Engineer: How does a nanobody grip a surface where exposed, largely polar loops border strands bearing aromatic and aliphatic side chains? That is the problem posed by this DUF2141 domain-containing protein from Pseudomonas sp. TTU2014-080ASC.

Target: MGRQSYAGDVLVTVEGIQATATLYGALVNSTSGDWAQPALQVSRNEGETLHFADVPAGEYAIQVFQDLNGNAELDQSRRGVPLEPVGFSGNPSLFNGKPSADKARFEHGSADTQVSIRLRQPKKRN

Starting nanobody: EVQLVESGGGLVQAGGSLRLFCAASGFTLSNDSTAWLRQAPGKRREWVALINRDGKTYYADSVKDRFTISRDNAKNTVSLQMNSLKPEDTAIYFCARSEGITKQLWGQGTQVTVSS

Analyst: It has to bury greasy surfaces while giving polar groups partners. Every structure and binding verdict here is computed, not measured. Numbering runs sequentially along each chain, without an antibody scheme, and changes always refer to the binder.

Engineer: What about L50M+S98F+T102K? L50 in CDR2 and S98 in CDR3 rest against target Q37. T102 in CDR3 contacts target Y24, V42 and F65 and hydrogen-bonds to the A72 backbone.

Analyst: It is predicted to bind far worse, with no reliable placement on the target. Lysine may suit that largely nonpolar patch poorly, but the three changes cannot be separated.

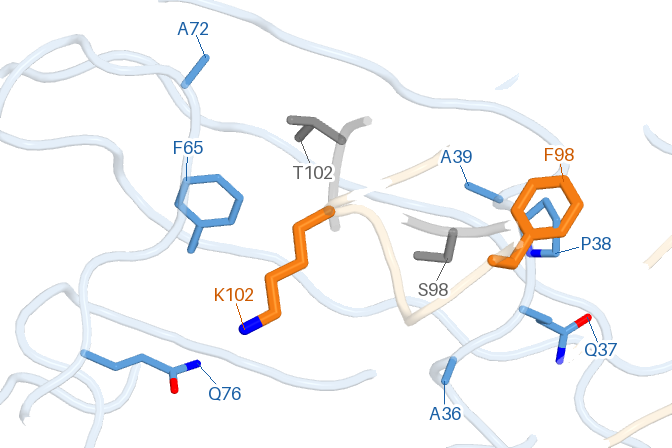
T102K and S98F on the earlier pose near target Q37, F65 and A72, with old side chains gray, new ones orange and target residues blue. Throughout, dashed lines are the polar contacts of just the one model drawn; the description keeps to bonds found in a majority of the models.

Engineer: And S33R+L50D+R53Y? S33 in CDR1 hydrogen-bonds to target D34 and, like L50, touches Q37. R53 in CDR2 forms a salt bridge with target D34.

Analyst: This comes out far behind in the prediction, and its docking is uncertain. An aspartate near the acidic target D34 could be unfavorable, as could a bulky arginine replacing serine.

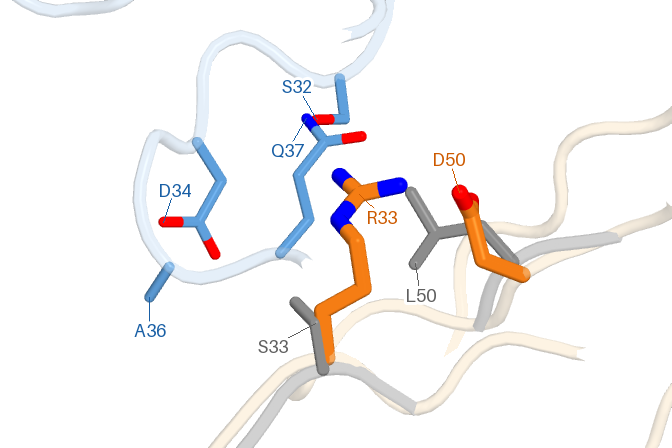
S33R and L50D on the earlier pose, near target D34 and Q37.

Engineer: Consider L50Y+Y58H+I101A. L50 meets target Q37, Y58 in CDR2 meets target S32, and I101 in CDR3 lies against target Q63, F65 and L74.

Analyst: The variant is far inferior by the score and finds no dependable pose. Alanine probably leaves hydrophobic surface uncovered, though the CDR2 changes may contribute.

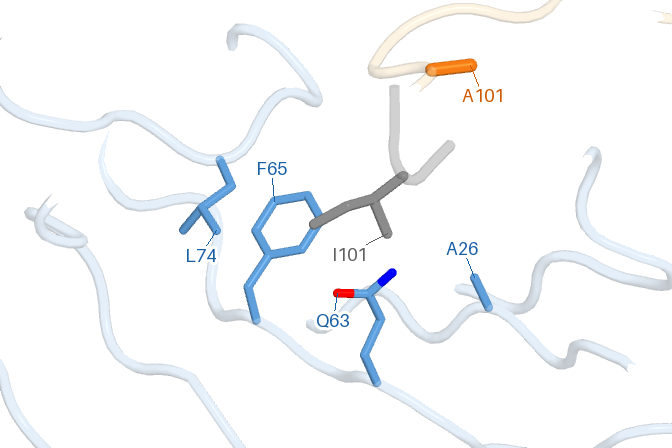
I101A on the earlier pose, beside target Q63, F65 and L74.

Engineer: What of I101H+T102A, at the CDR3 pair that shares target F65?

Analyst: It is expected to hurt greatly, and no convincing complex emerges. Histidine is more polar than isoleucine, while alanine lacks threonine's branch and hydroxyl, so either could spoil the fit.

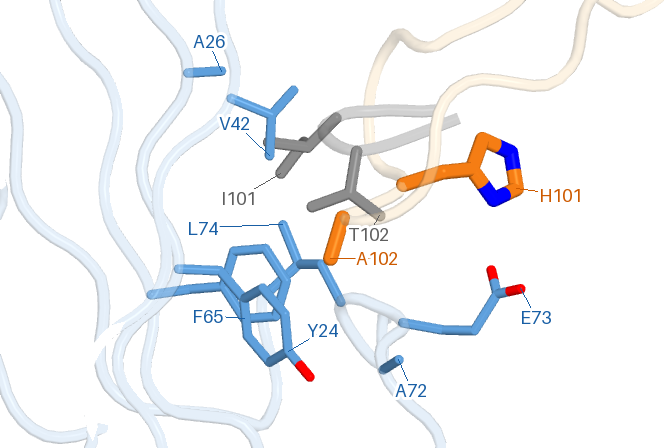
I101H and T102A with target Y24, V42, F65 and L74.

Engineer: R97G changes a CDR3 residue that only grazes target P38. What happens?

Analyst: It is predicted to weaken binding sharply, leaving the pose unresolved. So slight a contact cannot explain that. Perhaps a long side chain supports the CDR3 shape, which glycine would loosen.

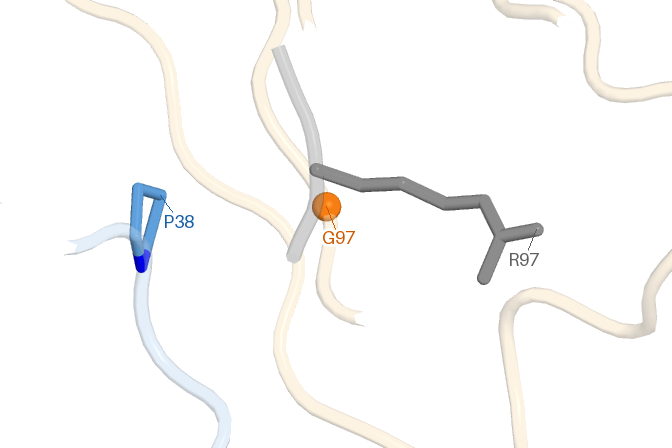
R97G beside target P38.

Engineer: How does L50H+Y58K fare, replacing the CDR2 residues on target Q37 and S32?

Analyst: It comes out behind in the prediction. H50 lies against target S32 and D34 instead, K58 keeps the S32 contact, and binder S98 loses target Q37. Reduced packing around that glutamine may be the cost.

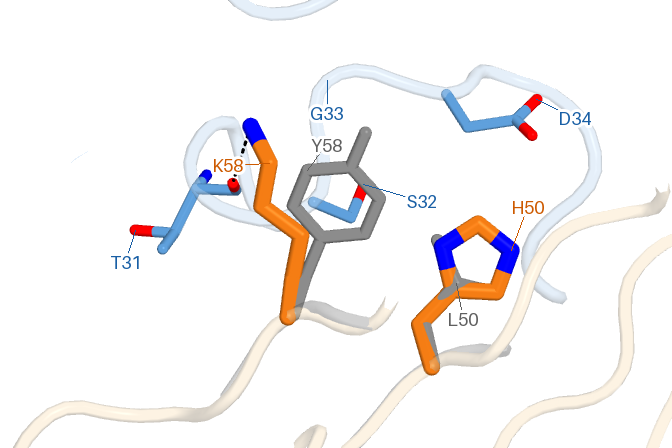
Y58K and L50H near target S32 and D34, with the old binder laid onto the new pose.

Engineer: And G100T, where the CDR3 glycine has no consistent target contact?

Analyst: That is predicted to bind better and becomes the baseline. T100 just brushes target E73, and framework W47 gains contact with target T31. A beta-branched residue may restrain the loop next to binder I101 and T102.

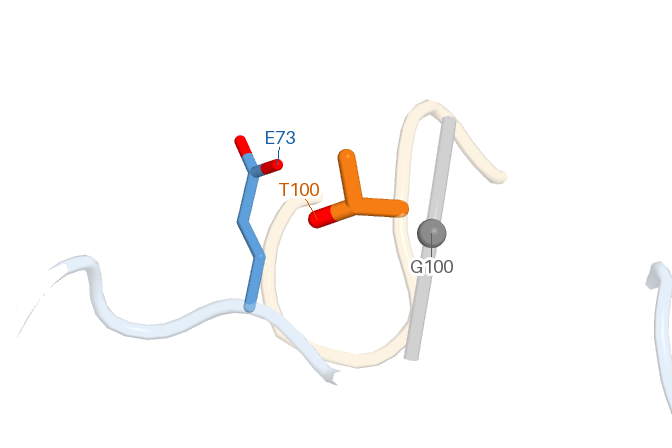
G100T beside target E73.

Engineer: What about S33P+S98A+T102S? S33 bonds to target D34, S98 touches target Q37, and T102 sits on the patch around target F65.

Analyst: It is far inferior by the score, without a trustworthy pose. Proline removes the hydroxyl at binder position 33, and serine removes a methyl at 102. Either might matter, as might the alanine.

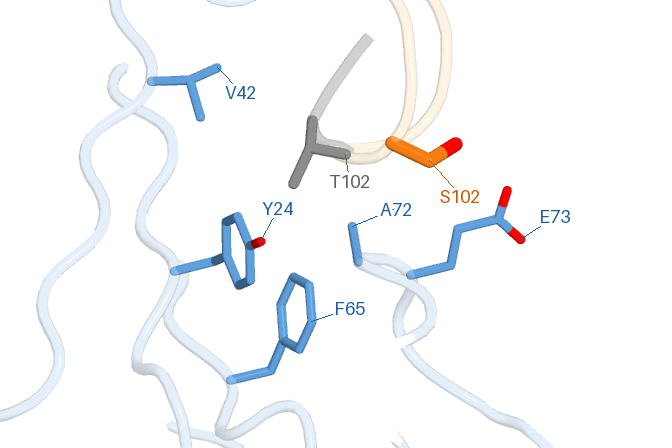
T102S on the earlier pose, near target Y24, V42, F65 and A72.

Engineer: E99K reverses a CDR3 charge that has no lasting target partner. Does it matter?

Analyst: It is expected to hurt substantially, although K99 also stays clear of the target. Binder K103 gains a salt bridge with target E73, I101 trades target L74 for A26, T102 trades target V42 for packing on A72, and W47 loses target T31. The loop seems to settle differently, and the new ion pair apparently cannot compensate.

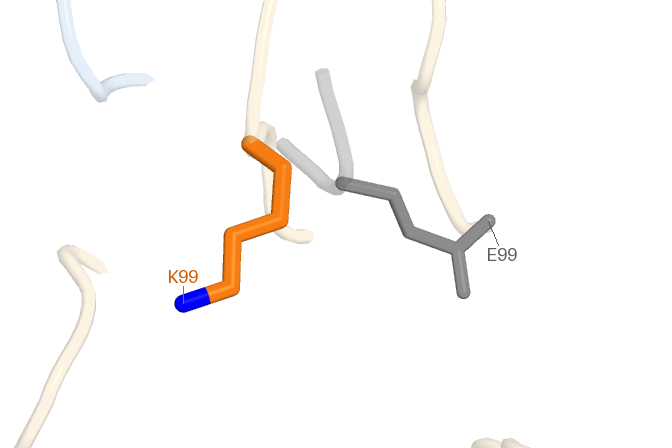
E99K, with no target residue close enough to draw.

Engineer: Take L29D+S33P+Q104D. L29 in CDR1 has no stable target contact, and S33 bonds to target D34. Q104 in CDR3 lies on target P38 and A39, bonding to the latter's backbone.

Analyst: The variant is predicted to bind much worse. D29 remains unengaged, P33 meets target A36 instead of D34, and D104 keeps the backbone bond but loses packing on target A39. Binder I101 and T102 lose target L74 and V42, and framework R44 loses a bond to the target A53 backbone. The whole fit may have shifted, with no single cause identifiable.

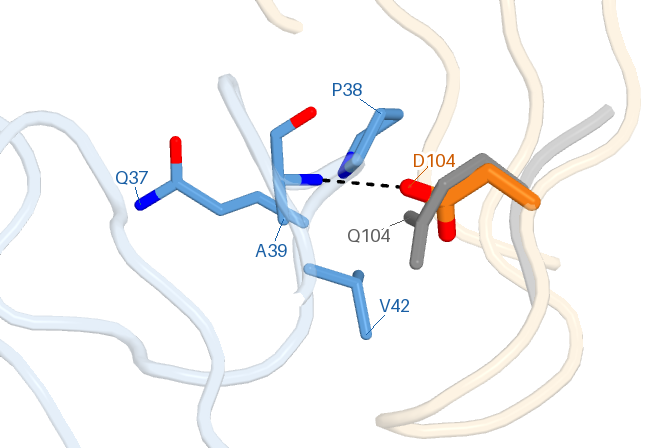
Q104D with target P38 and A39.

Engineer: And S33H+A96G+S98N? Their current target partners are D34, P38 and Q37 respectively, with A96 at the base of CDR3.

Analyst: It is inferior by the score. H33 keeps the bond to target D34 and adds packing, while N98 bonds to the target backbone at A36, Q37 and A39. However, G96 scarcely reaches target P38, and binder Q104 loses its A39 bond. The new bonds may not repay those losses.

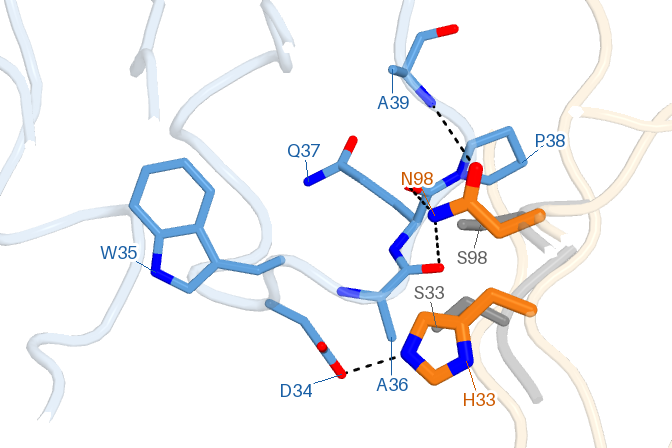
S98N and S33H along target D34 to A39.

Engineer: What about R97K+S98R? R97 skims target P38, and S98 leans on target Q37.

Analyst: This is predicted to strengthen binding, so both changes enter the baseline. K97 still only skims P38. Binder R98 lies along target A36 and Q37 and bonds to the target W35 backbone, despite the like charge of target K98 nearby. Binder R53 regains its bridge to target D34, while W47 loses target T31. Arginine's reach plausibly helps, though this pair does not isolate it.

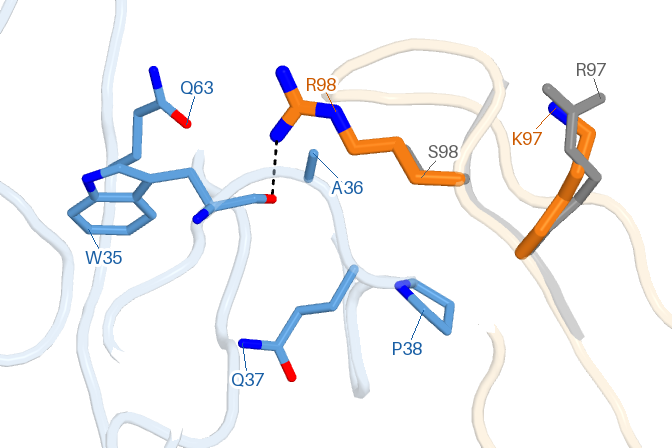
S98R and R97K near target W35, A36, Q37 and P38.

Engineer: How about A35G+R53P+D54E? A35 in CDR1 touches target P38, R53 pairs with target D34, and the binder's D54 in CDR2 has no regular partner.

Analyst: It comes out ahead in the prediction, and all three carry forward. G35 hardly meets target P38, and neither P53 nor E54 holds a contact. Framework L37 gains target P38 and W47 recovers target T31, while S33 loses a bond to the target A36 backbone. Removing a methyl may let the framework settle closer, but the credit cannot be assigned.

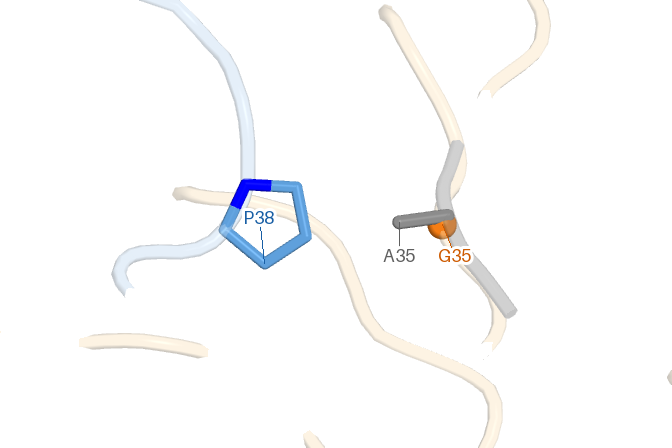
A35G beside target P38.

Engineer: And G35F+T102Q? G35 is barely within reach of target P38, while T102 contacts target Y24, V42, F65 and A72.

Analyst: It is expected to hurt severely, and the model offers no firm pose. Phenylalanine could crowd the target proline, and glutamine may be too long for threonine's niche.

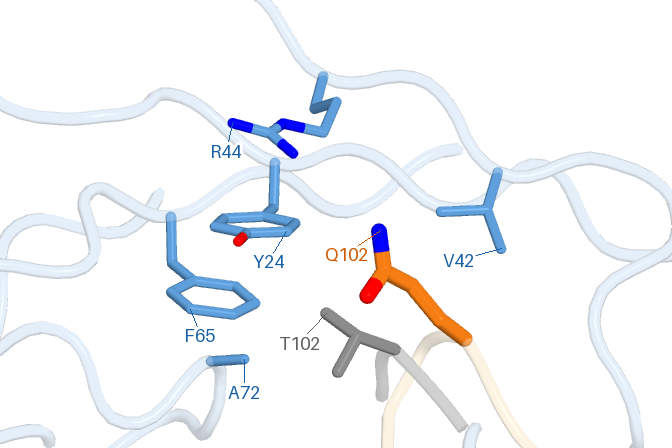
T102Q near target Y24, V42, F65 and A72.

Engineer: What does R98N do alone? The arginine lies along target A36 and Q37, near target K98.

Analyst: It is predicted to weaken binding greatly. N98 bonds to the target backbone at W35, A36, Q37 and A39 and touches P38. Yet binder L37, R44 and Q104 lose packing on target L40, A53 and P38 respectively. As with the earlier asparagine here, local bonds seem to come at the expense of the wider fit.

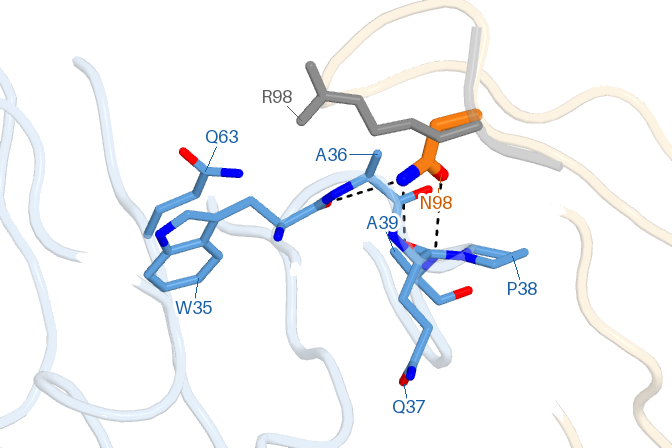
R98N with target W35 to A39.

Engineer: Consider G35A+K97R+R98A. G35 and K97 lightly touch target P38, and R98 covers target A36 and Q37.

Analyst: It is far inferior by the score. A35 rests on target P38 again, R97 only grazes it, and A98 makes just faint contacts. Binder L37 loses target P38 and L40, and R44 loses packing on target A53. Shortening position 98 and restoring the methyl at 35 could both disturb the seating.

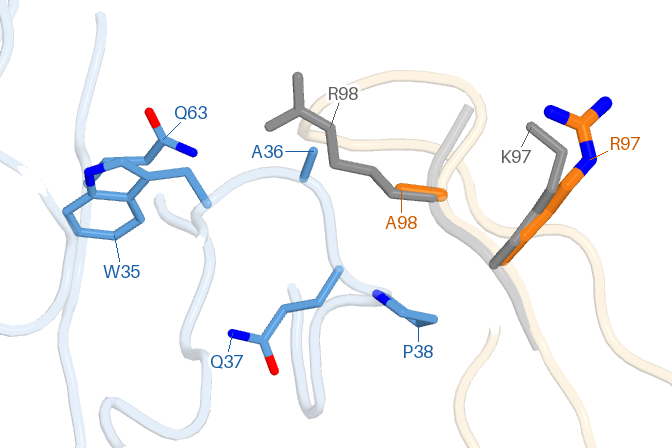
R98A and K97R near target A36, Q37 and P38.

Engineer: Which design is best overall?

Analyst: The one carrying A35G+R53P+D54E+R97K+S98R+G100T. It is predicted to bind far better than the start, with a confidently modelled interface.

Final nanobody: EVQLVESGGGLVQAGGSLRLFCAASGFTLSNDSTGWLRQAPGKRREWVALINPEGKTYYADSVKDRFTISRDNAKNTVSLQMNSLKPEDTAIYFCAKRETITKQLWGQGTQVTVSS

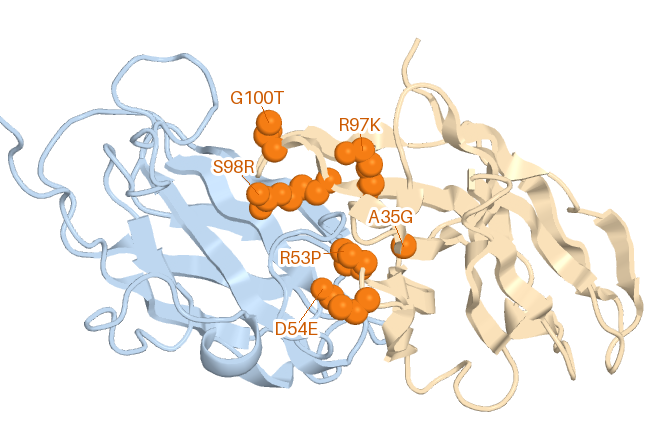
The final complex, with the target pale blue, the binder pale orange and side chains that differ from the start as orange spheres.

Engineer: So what does this target want from a binder?

Analyst: The predictions favor compact, branched side chains on the patch around target F65: I101 reaching Q63 and L74, and T102 reaching Y24 and V42 while bonding to the A72 backbone. Every variant altering either falls far behind, though always with other changes present. Behind that pair, they favor threonine over glycine at binder position 100, glutamate over lysine at 99, and a long basic residue at 97.

Along the target loop from D34 to A39, they favor the binder's S33 hydroxyl, nonpolar L50, long R98, small A96 and backbone-bonding Q104. The best design has glycine at 35 and does without the salt bridge from position 53. Its framework contributes too: L37 covers target P38 and L40, W47 meets target N29 and T31, and R44 pairs with target D54.

The predictions argue against glycine at binder position 97, lysine at 99 and asparagine at 98, and more broadly against gaining hydrogen bonds or ion pairs at the cost of packing across the interface.